# An antibody Fv against the strands of OsmC

The target was the osmotically inducible protein OsmC of a Thermoleophilia bacterium, possibly a single domain of it. Its site posed a mixed chemical problem: β-strands displaying acidic, basic and nonpolar side chains close together, where a group suited to one residue could be awkward for its neighbor.

Target sequence: MGDENRWSPEHLFLGSLASCTMISFLAHAEHKGLDVLEYSSEIGGTVMRRVEDGRYAFVHVHQRPRVVVAAGQAAKATELIGKAERDCFISASTTAEVQNDWDITEQ

Starting Fv: VH: EVKLVESEGGLVQPGSSMKFSCTASGFTFSKGVMAWVRQVPGKGLEWVANIGKDGSYTDYLDSLKSRFIISRDNAKNILYLQMSSLKSEDTATYYCARIEVPYPFAYWGQGTTLTVSS VL: DIVMTQSQKFMSTSVGDRVSVTCKASQNVYSFLAWYQQKPGQSPKALIYSANRRASGVPDRFTGSGSGTDFTLTINNVQSEDLAYFCQQFSNSGFTFGGGTKLEIK

Computed backbone of the complex, before any changes:
């Protein structure tokens, strides 16, 4: 634990979604022979109050996965995005709408 | 073309109530997360409230949540803001907006002015 | 709450100049920052999202940069209609705005 920073349940939830997206992408990249040089992600979310019972939930999650691939492979990486999003079981296990703004570049 | 058109503003006395509507077109309204944002004359912008796609989730600026109610009618493509116990500090131009992640306020209405004055 | 600070409320400039408008967040907002332009009597118009991506139809004379807590909107070839610019974070709920920077065209 950091001195003034603490892991919160909100951060762990968002972290699980980001990790799930990453692992799904990297699994497909391996199967297709894509040379991934870097993967990182930034993730945030919107918590709202349910009118019916007053409980709070994530309604919307937004992340920016940043992927650096070998020269000439950006189009191949782009083709894997949909599969990576589809195969993330953490996103399938939540009612929050997950939106991704992928940033794919070449070395 | 996305369009958001707010109802007419007005001049009201402190303690009054007022309801704004915003008619939406050019997109599937029921799939959009909607918001109200206000701007005090000569000052910055302040988020007021947002509402989820089916109206079952809301969130408000903490100072306003006891007095303001956001709602929507997806059959008519209308967003609402019900304001009660109005104060002079509520004087502002109110904008209807659509939230679009990662780009939260991609579309704005023309704005409608509320003046709360004795 | 995340506080967004635009330390210069006014900046003097001339048509054709290059200006940089700055915005500082009180905590890390990653790249989840937008820039808006507002002309007199008009609603805000989105210029930049995700710190450095131009919104549809925005000319390339507008460039966003920065991440974390320090952000810059660079405006090349300033035109007489350029007036006020606001930053806004969207890393969490609450969508807080900077106080705005108004260009004073000489």
């Amino acid at each position: 634990m950091g001195d003034e920073n603490r892991w919160s349940p909100e951060h762990l939830f968002l972290g699980s979604l980001a990790s799930c997206t990453m692992i799904s992408f990297l699994a497909h990249a391996e199967h297709k022979g894509l040379d991934v040089l870097e993967y990182s992600s930034e993730i945030g979310g919107t918590v709202m109050r349910r009118v019916e019972d007053g409980r709070y939930a994530f309604v919307h999650v937004h992340q920016r996965p940043r992927v650096v691939v070998a020269a000439g492979q950006a189009a191949k990486a782009t083709e894997l995005i949909g599969k990576a999003e589809r195969d993330c079981f953490i996103s399938a296990s939540t009612t929050a709408e997950v939106q991704n703004d992928w940033d794919i570049t070449e070395q | 073309e996305v369009k958001l058109v707010e109802s007419e503003g007005g001049l009201v006395q402190p303690g009054s109530s007022m309801k704004f509507s915003c008619t939406a077109s050019g997109f599937t309204f029921s799939k959009g997360v909607m918001a109200w944002v206000r701007q005090v004359p000569g000052k910055g912008l302040e988020w007021v409230a947002n509402i989820g796609k089916d109206g079952s989730y809301t969130d408000y600026l903490d100072s306003l949540k006891s007095r303001f109610i956001i709602s929507r009618d997806n059959a008519k493509n209308i967003l609402y803001l019900q304001m009660s116990s109005l104060k002079s500090e509520d004087t502002a131009t109110y904008y209807c907006a659509r939230i679009e992640v990662p780009y939260p306020f991609a579309y704005w209405g023309q704005g409608t002015t509320l003046t709360v004055s004795s | 709450d995340i506080v967004m600070t635009q330390s210069q409320k006014f900046m003097s400039t001339s048509v054709g100049d290059r200006v940089s408008v700055t915005c500082k967040a009180s905590q890390n907002v990653y790249s989840f920052l937008a820039w808006y332009q507002q002309k007199p009597g008009q609603s805000p118009k989105a210029l930049i999202y995700s710190a450095n991506r131009r919104a549809s139809g925005v000319p390339d004379r507008f460039t966003g940069s920065g991440s974390g807590t320090d952000f810059t909107l660079t405006i090349n070839n300033v035109q007489s209609e350029d007036l006020a610019y606001f930053c806004q974070q969207f890393s969490n709920s609450g969508f807080t705005f900077g106080g705005g920077t108004k260009l004073e065209i000489k």

All structures and binding outcomes were computed, not measured. Numbering is sequential along each chain; binder residues are marked VH or VL, and unmarked residues belong to the target. Each mutant was built from and compared with the reference, the best design up to that point.

## VH p.Val101His; VL p.Tyr30Phe + p.Ser31Arg + p.Ser91Phe

These mutations probably left the Fv binding less tightly. VH His101 hydrogen-bonded to Gln99 but gave up valine's packing on His60 and His62. VL Arg31 traded serine's hydrogen bonds for a salt bridge to Glu42, possibly offset by repulsion from Arg64 and Arg66. VL Phe30 still lay against Glu42. VL Phe91 gained a backbone bond to Gly45, while VL Phe90 lost one to His62.

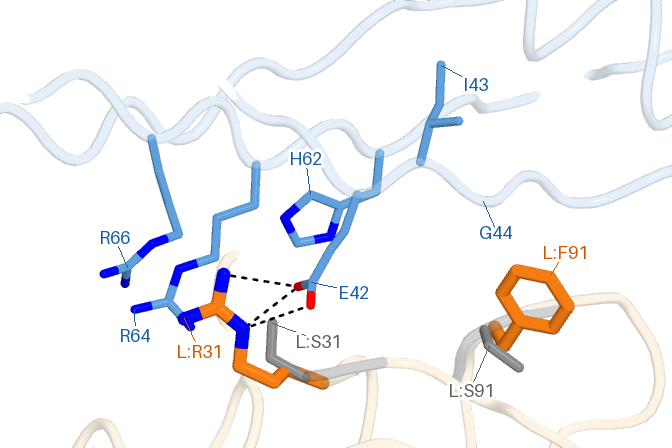
VL p.Ser31Arg + p.Ser91Phe near Glu42, Gly44, Arg64 and Arg66, with old side chains gray, new ones orange and target residues blue. Each close-up shows one of several predicted models, with close polar atoms joined by dashes; the description keeps to bonds found in a majority of the models.

## VH p.Tyr57Leu; VL p.Tyr30Trp + p.Phe32Tyr + p.Ser50Ala

This set was predicted to be highly detrimental, and no reliable complex emerged. VH Tyr57 in CDR-H2 had covered Met48, Arg50, Ala57 and Val59 and hydrogen-bonded to Arg50. Leucine lacks both that breadth and the hydroxyl, although the other mutations could equally have been responsible.

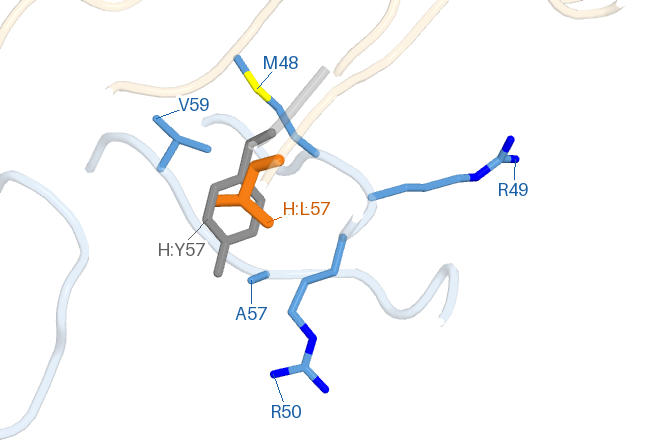
VH p.Tyr57Leu beside Met48, Arg50, Ala57 and Val59.

## VH p.Glu100Asp + p.Val101Tyr; VL p.Ser31Arg + p.Ser91Asp

Here modelled binding was far worse, with no dependable placement of the Fv. Tyrosine may have been too bulky for the space that VH Val101 in CDR-H3 filled among His60, His62 and Gln99. The mutant also put charges at VL 31 and VL 91, which had been small and neutral.

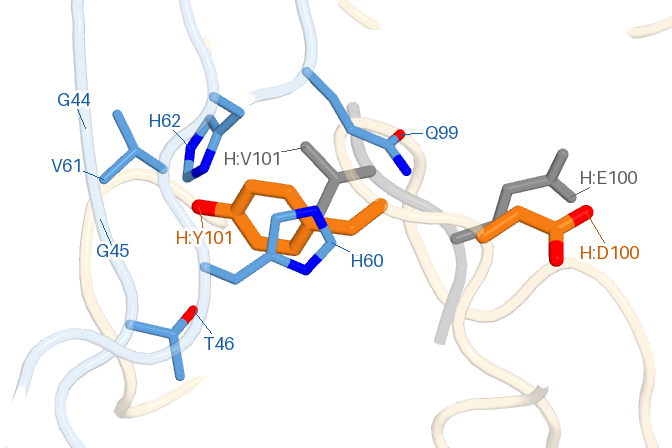
VH p.Glu100Asp + p.Val101Tyr laid onto the reference pose near His60, His62 and Gln99.

## VH p.Asn50Ile + p.Pro102Ala; VL p.Phe32Leu + p.Ser50Arg

The predicted effect was a large reduction in target engagement, leaving the pose unresolved. VL Phe32 in CDR-L1 had rested on Glu42, Ile43 and His62, a spread that leucine might not cover. VL Ser50 had hydrogen-bonded to Arg64 and Asp101, so an arginine there would have faced both like and opposite charges.

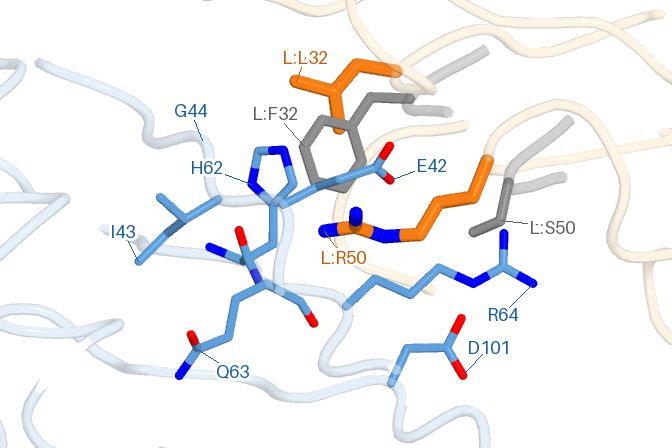
VL p.Phe32Leu + p.Ser50Arg laid onto the reference pose near Glu42, His62, Arg64 and Asp101.

## VH p.Ser56Asn; VL p.Ser31Thr + p.Arg53Lys

The resulting complex was likely looser than the reference. VH Asn56 kept the backbone bond to Val51, and VL Thr31 kept serine's hydrogen bonds. VL Lys53 retained the Asp101 salt bridge and the like charge near Arg64, but lost arginine's packing and its bond to the Trp102 backbone. VH Tyr57 also slipped off Ala57.

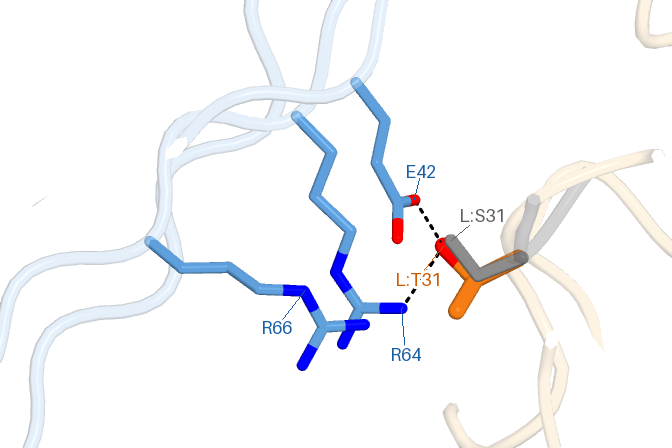
VL p.Ser31Thr beside Glu42, Arg64 and Arg66.

## VH p.Pro102Asn; VL p.Tyr30Gln + p.Ser31Val + p.Arg53Leu

This combination probably tightened binding, and it became the reference. Two new amides supplied hydrogen bonds: VH Asn102 to Asp101, and VL Gln30 to the Ile43 backbone. VL Val31 and VL Leu53 both packed against Arg64, whose methylene chain can accept nonpolar neighbors. The leucine gave up the Asp101 salt bridge but removed a positive charge beside Arg64, plausibly a worthwhile exchange. No single mutation could be credited.

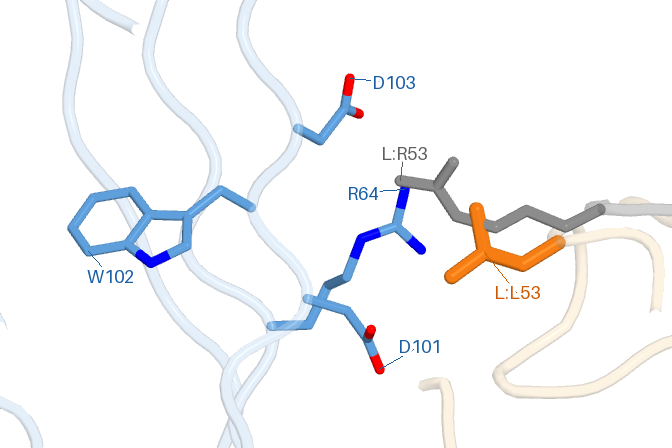
VL p.Arg53Leu among Arg64, Asp101, Trp102 and Asp103.

## VH p.Ser56Gly; VL p.Phe32Tyr + p.Ser93Val

Together these were predicted to harm binding severely, and gave no trustworthy structure. Valine could not have reproduced the hydrogen bond from VL Ser93 in CDR-L3 to the Val47 backbone. VL Tyr32 added a hydroxyl to a ring already in contact with the target, and VH Gly56 may have loosened CDR-H2.

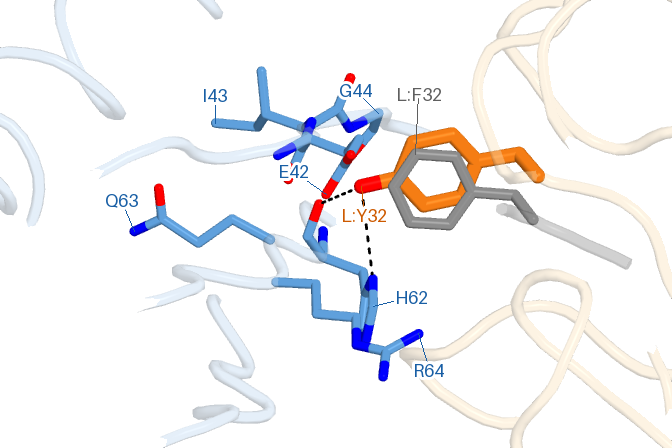
VL p.Phe32Tyr beside Glu42, Ile43 and His62.

## VH p.Asp59Val + p.Val101Arg; VL p.Gln30Asn + p.Leu53Gln

Computed binding was much worse with these changes, and the binding mode uncertain. Despite nearby Glu97, a long arginine may not have fitted where VH Val101 had packed. VL Asn30 was perhaps too short to reach the Ile43 backbone, while VL Gln53 made a nonpolar contact site polar.

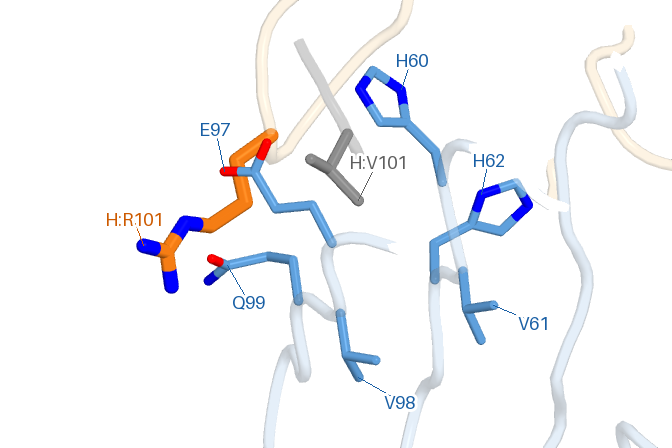
VH p.Val101Arg laid onto the reference pose near His60, His62, Glu97 and Gln99.

## VH p.Thr58Ser + p.Ile99Leu; VL p.Val31Thr

Engagement was predicted to fall below that of the reference. VH Ser58 kept its backbone bond to Arg49 but, lacking threonine's methyl, no longer packed on Val51. VL Thr31 gained a hydrogen bond to Glu42, yet both it and VL Leu53 lost their packing on Arg64. VH Leu99 remained peripheral. Lost nonpolar contact may have outweighed the new bond.

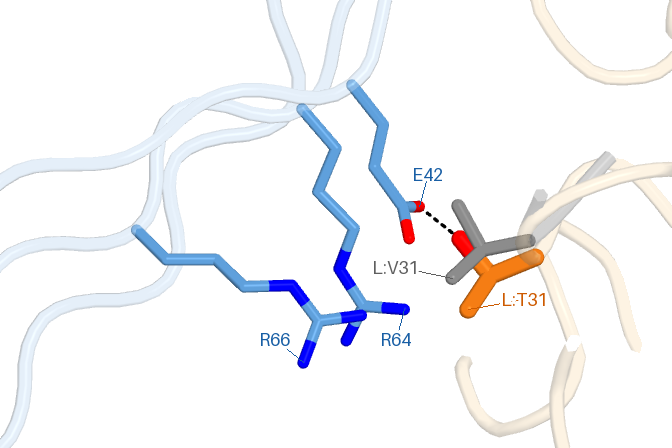
VL p.Val31Thr beside Glu42, Arg64 and Arg66.

## VH p.Ile99Val + p.Glu100Lys; VL p.Phe90His

This complex was likely tighter, and the mutant was carried forward as the reference. The contacts did not explain the gain. VH 99 and VH 100 only grazed His60 before and after, and VL His90 kept the backbone bond to His62 without phenylalanine's packing. The salt bridge from VH Lys53 to Glu97 disappeared, as did a backbone bond from VH Val101 to His62.

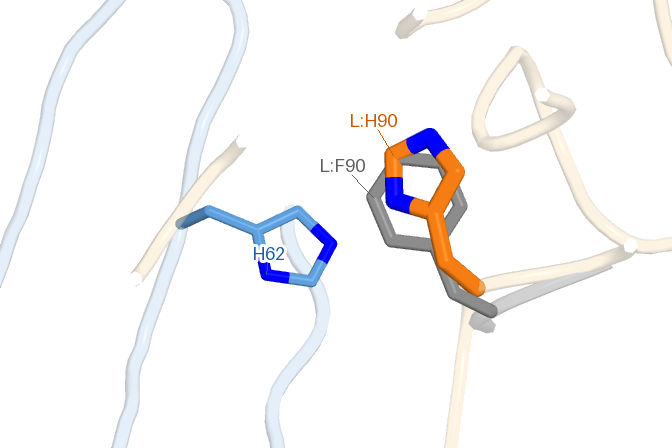
VL p.Phe90His beside His62.

## VL p.Phe32Leu + p.Ser50Leu + p.Asn52Asp

The Fv probably bound far less tightly and could not be placed with confidence. VL Ser50 and VL Asn52 in CDR-L2 had made little contact in this reference, so removing the VL Phe32 ring was the clearest loss. Added bulk or charge in CDR-L2 could also have interfered.

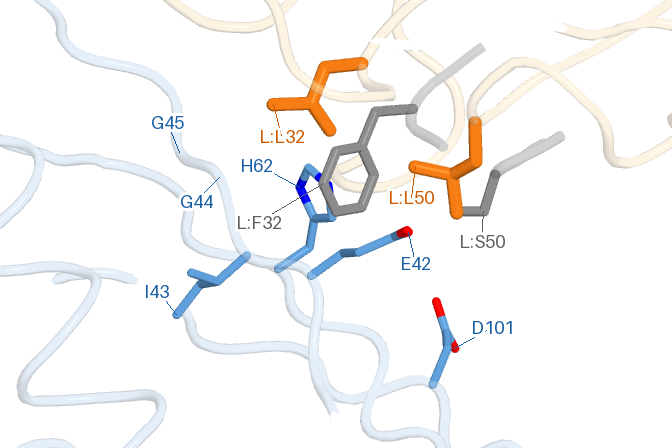
VL p.Phe32Leu + p.Ser50Leu near Glu42, Ile43, His62 and Asp101.

## VL p.Phe32Met + p.His90Asn + p.Ser93Gly + p.Phe95Trp

These substitutions were predicted to be very damaging, and yielded no credible pose. Flexible methionine may have been a poor substitute for the flat ring of VL Phe32. CDR-L3 simultaneously lost the VL Ser93 hydroxyl and gained bulk at VL 95, which had touched Thr46.

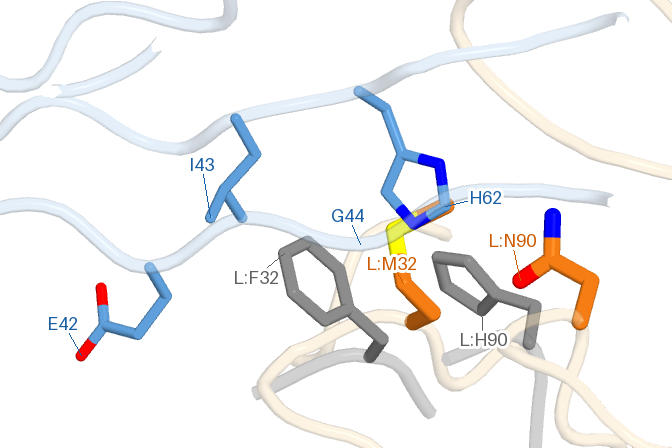
VL p.Phe32Met + p.His90Asn laid onto the reference pose near Glu42, Ile43 and His62.

## VH p.Ser56Ile; VL p.Tyr49Leu + p.Ser93Gly

Modelled binding became far worse. VH Ile56 kept the Val51 backbone bond and added packing on Arg50, while the framework position VL 49 still only brushed Asp101. VL Gly93 lost the hydrogen bond to the Val47 backbone, the most visible cost, though not a proven cause.

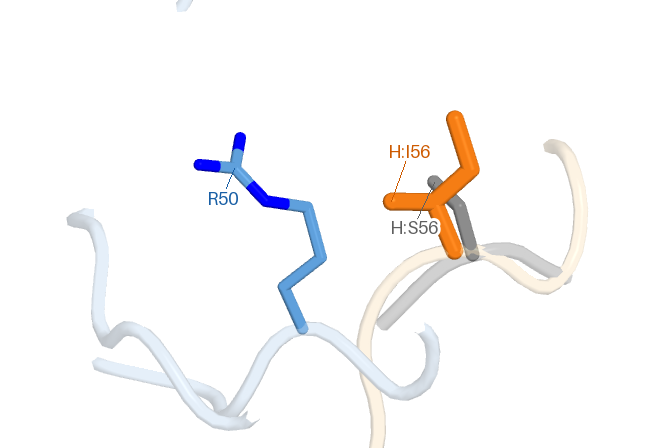
VH p.Ser56Ile beside Arg50.

## VH p.Asn102Pro; VL p.Gln30Tyr + p.Leu53Arg

Restoring these starting residues sharply reduced predicted engagement. VH Pro102 made no lasting contact, and VL Tyr30 lost the bond to Ile43. VL Arg53 formed salt bridges to Asp101 and Asp103 but again set a positive charge beside Arg64. This supported the joint value of the two amides and the leucine without separating them.

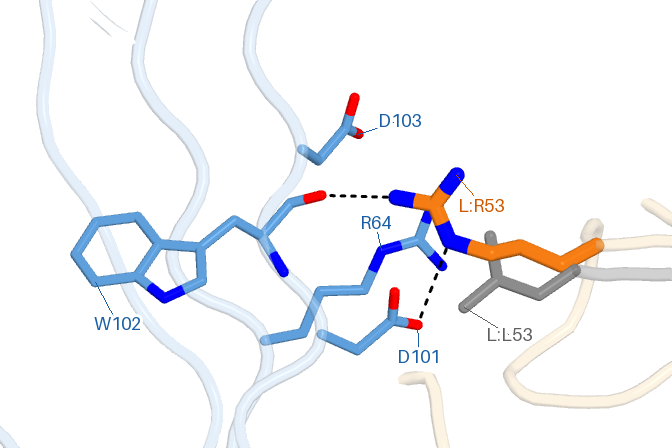
VL p.Leu53Arg among Arg64, Asp101, Trp102 and Asp103.

## VH p.Lys53Asn; VL p.Phe32Leu + p.His90Leu

Any complex with this mutant was likely much looser, and its geometry remained undetermined. VH Lys53 had no steady contact left to lose. The two leucines replaced rings adjoining His62, and their branched shapes may have fitted there poorly.

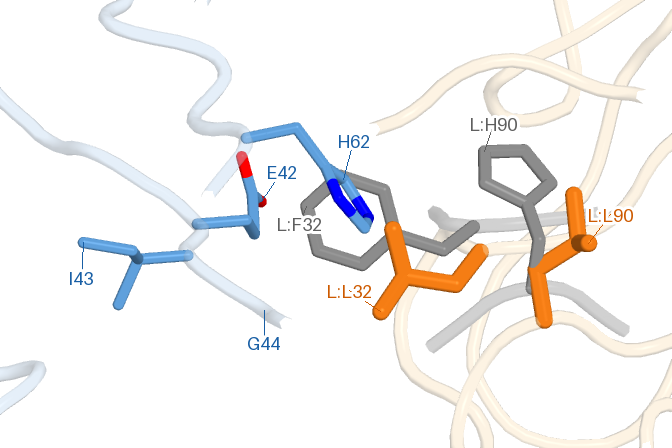
VL p.Phe32Leu + p.His90Leu laid onto the reference pose near Glu42, Ile43 and His62.

## VH p.Asn102Gln; VL p.Gln30Ile + p.Val31His + p.His90Ser

Binding probably weakened greatly, with no convincing arrangement of the partners. VL Ile30 had no amide to offer the Ile43 backbone, and the longer VH Gln102 may have misplaced its amide relative to Asp101. VL His31 put a polar ring where valine had packed on Glu42 and Arg64.

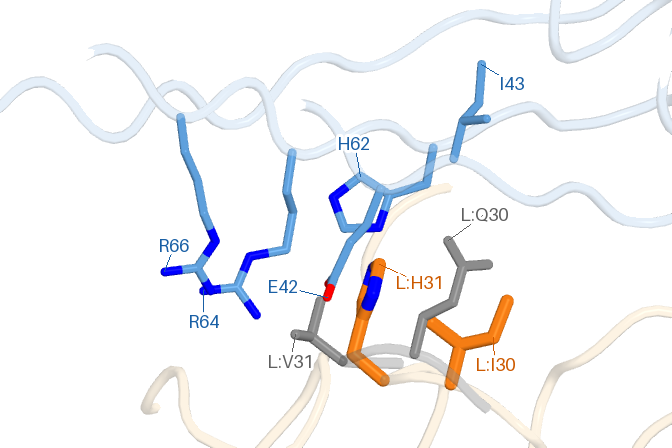
VL p.Gln30Ile + p.Val31His near Glu42, Ile43, Arg64 and Arg66.

## VH p.Val101Tyr; VL p.Tyr49Ser + p.Ser91Tyr

This set was expected to impair binding heavily. VH Tyr101 touched only Gln99, abandoning His60 and Glu97, and VH Val33 also left His60. VL Tyr91 packed on Gly44 but lost the backbone bond to Gly45, and VL Ser49 made no steady contact. The larger rings may have held the Fv away from the strands.

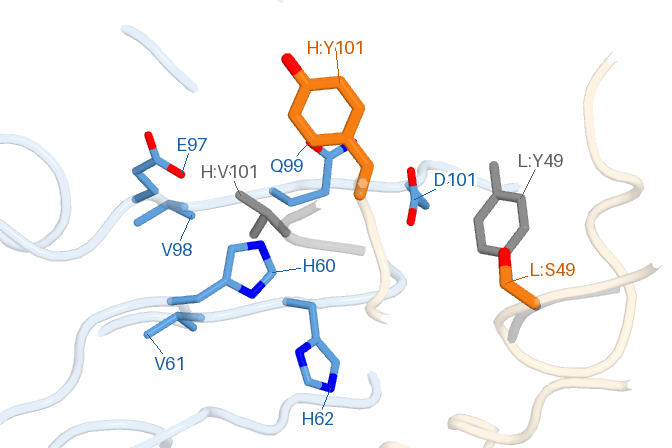
VH p.Val101Tyr + VL p.Tyr49Ser near His60, Glu97, Gln99 and Asp101.

## VH p.Gly52Leu + p.Asp59Gln; VL p.Tyr49Arg + p.Ser93Asn

Predicted binding was far worse despite several new contacts. VH Leu52 reached Val59, VH Gln59 stayed on Met48, and salt bridges joined VL Arg49 to Asp101 and VH Lys53 to Glu97. However, VL Asn93 lost the Val47 bond and VL Phe95 left Thr46, suggesting that the gains could not compensate for a disengaged CDR-L3.

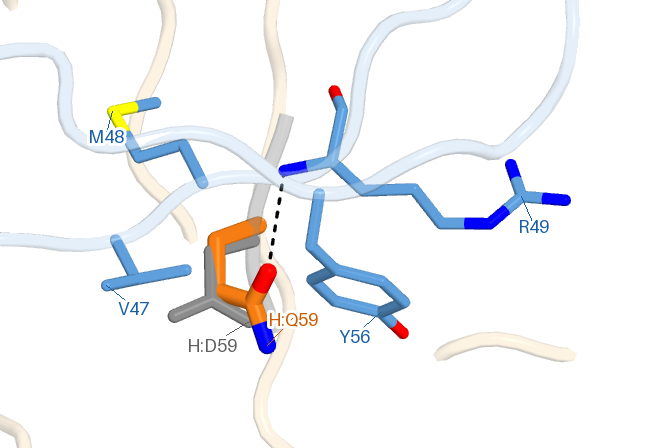
VH p.Asp59Gln beside Val47, Met48 and Arg49.

## The resulting Fv and the demands of the site

The best design carried VH p.Ile99Val + p.Glu100Lys + p.Pro102Asn and VL p.Tyr30Gln + p.Ser31Val + p.Arg53Leu + p.Phe90His. It was predicted to bind better than the starting Fv, with moderate confidence in its interface.

Final Fv: VH: EVKLVESEGGLVQPGSSMKFSCTASGFTFSKGVMAWVRQVPGKGLEWVANIGKDGSYTDYLDSLKSRFIISRDNAKNILYLQMSSLKSEDTATYYCARVKVNYPFAYWGQGTTLTVSS VL: DIVMTQSQKFMSTSVGDRVSVTCKASQNVQVFLAWYQQKPGQSPKALIYSANLRASGVPDRFTGSGSGTDFTLTINNVQSEDLAYFCQQHSNSGFTFGGGTKLEIK

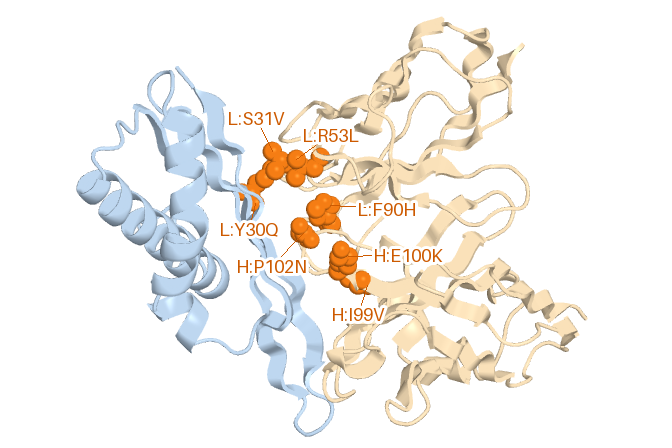
The whole final complex, with the target pale blue, the binder pale orange and side chains that differ from the start as orange spheres.

Because mutations always came in groups, preferences at single positions remained inferences. The predictions favored broad aromatic contacts from VH Tyr57, over Met48 and Arg50, and from VL Phe32, over Glu42, Ile43 and His62. Every mutant altering either lacked a reliable pose. They also favored a compact valine at VH 101 and neutral aliphatic side chains at VL 31 and VL 53, against Arg64.

Among polar groups, the predictions favored asparagine at VH 102 for Asp101, glutamine at VL 30 for the Ile43 backbone, and serine at VL 93 for the Val47 backbone. Main-chain bonds from VH 56, VH 58, VL 90 and VL 91 completed the interface. They disfavored larger residues at VH 101 and VL 91, positive charge beside Arg64, and salt bridges gained at the expense of packing or hydrogen bonds to the target's backbone.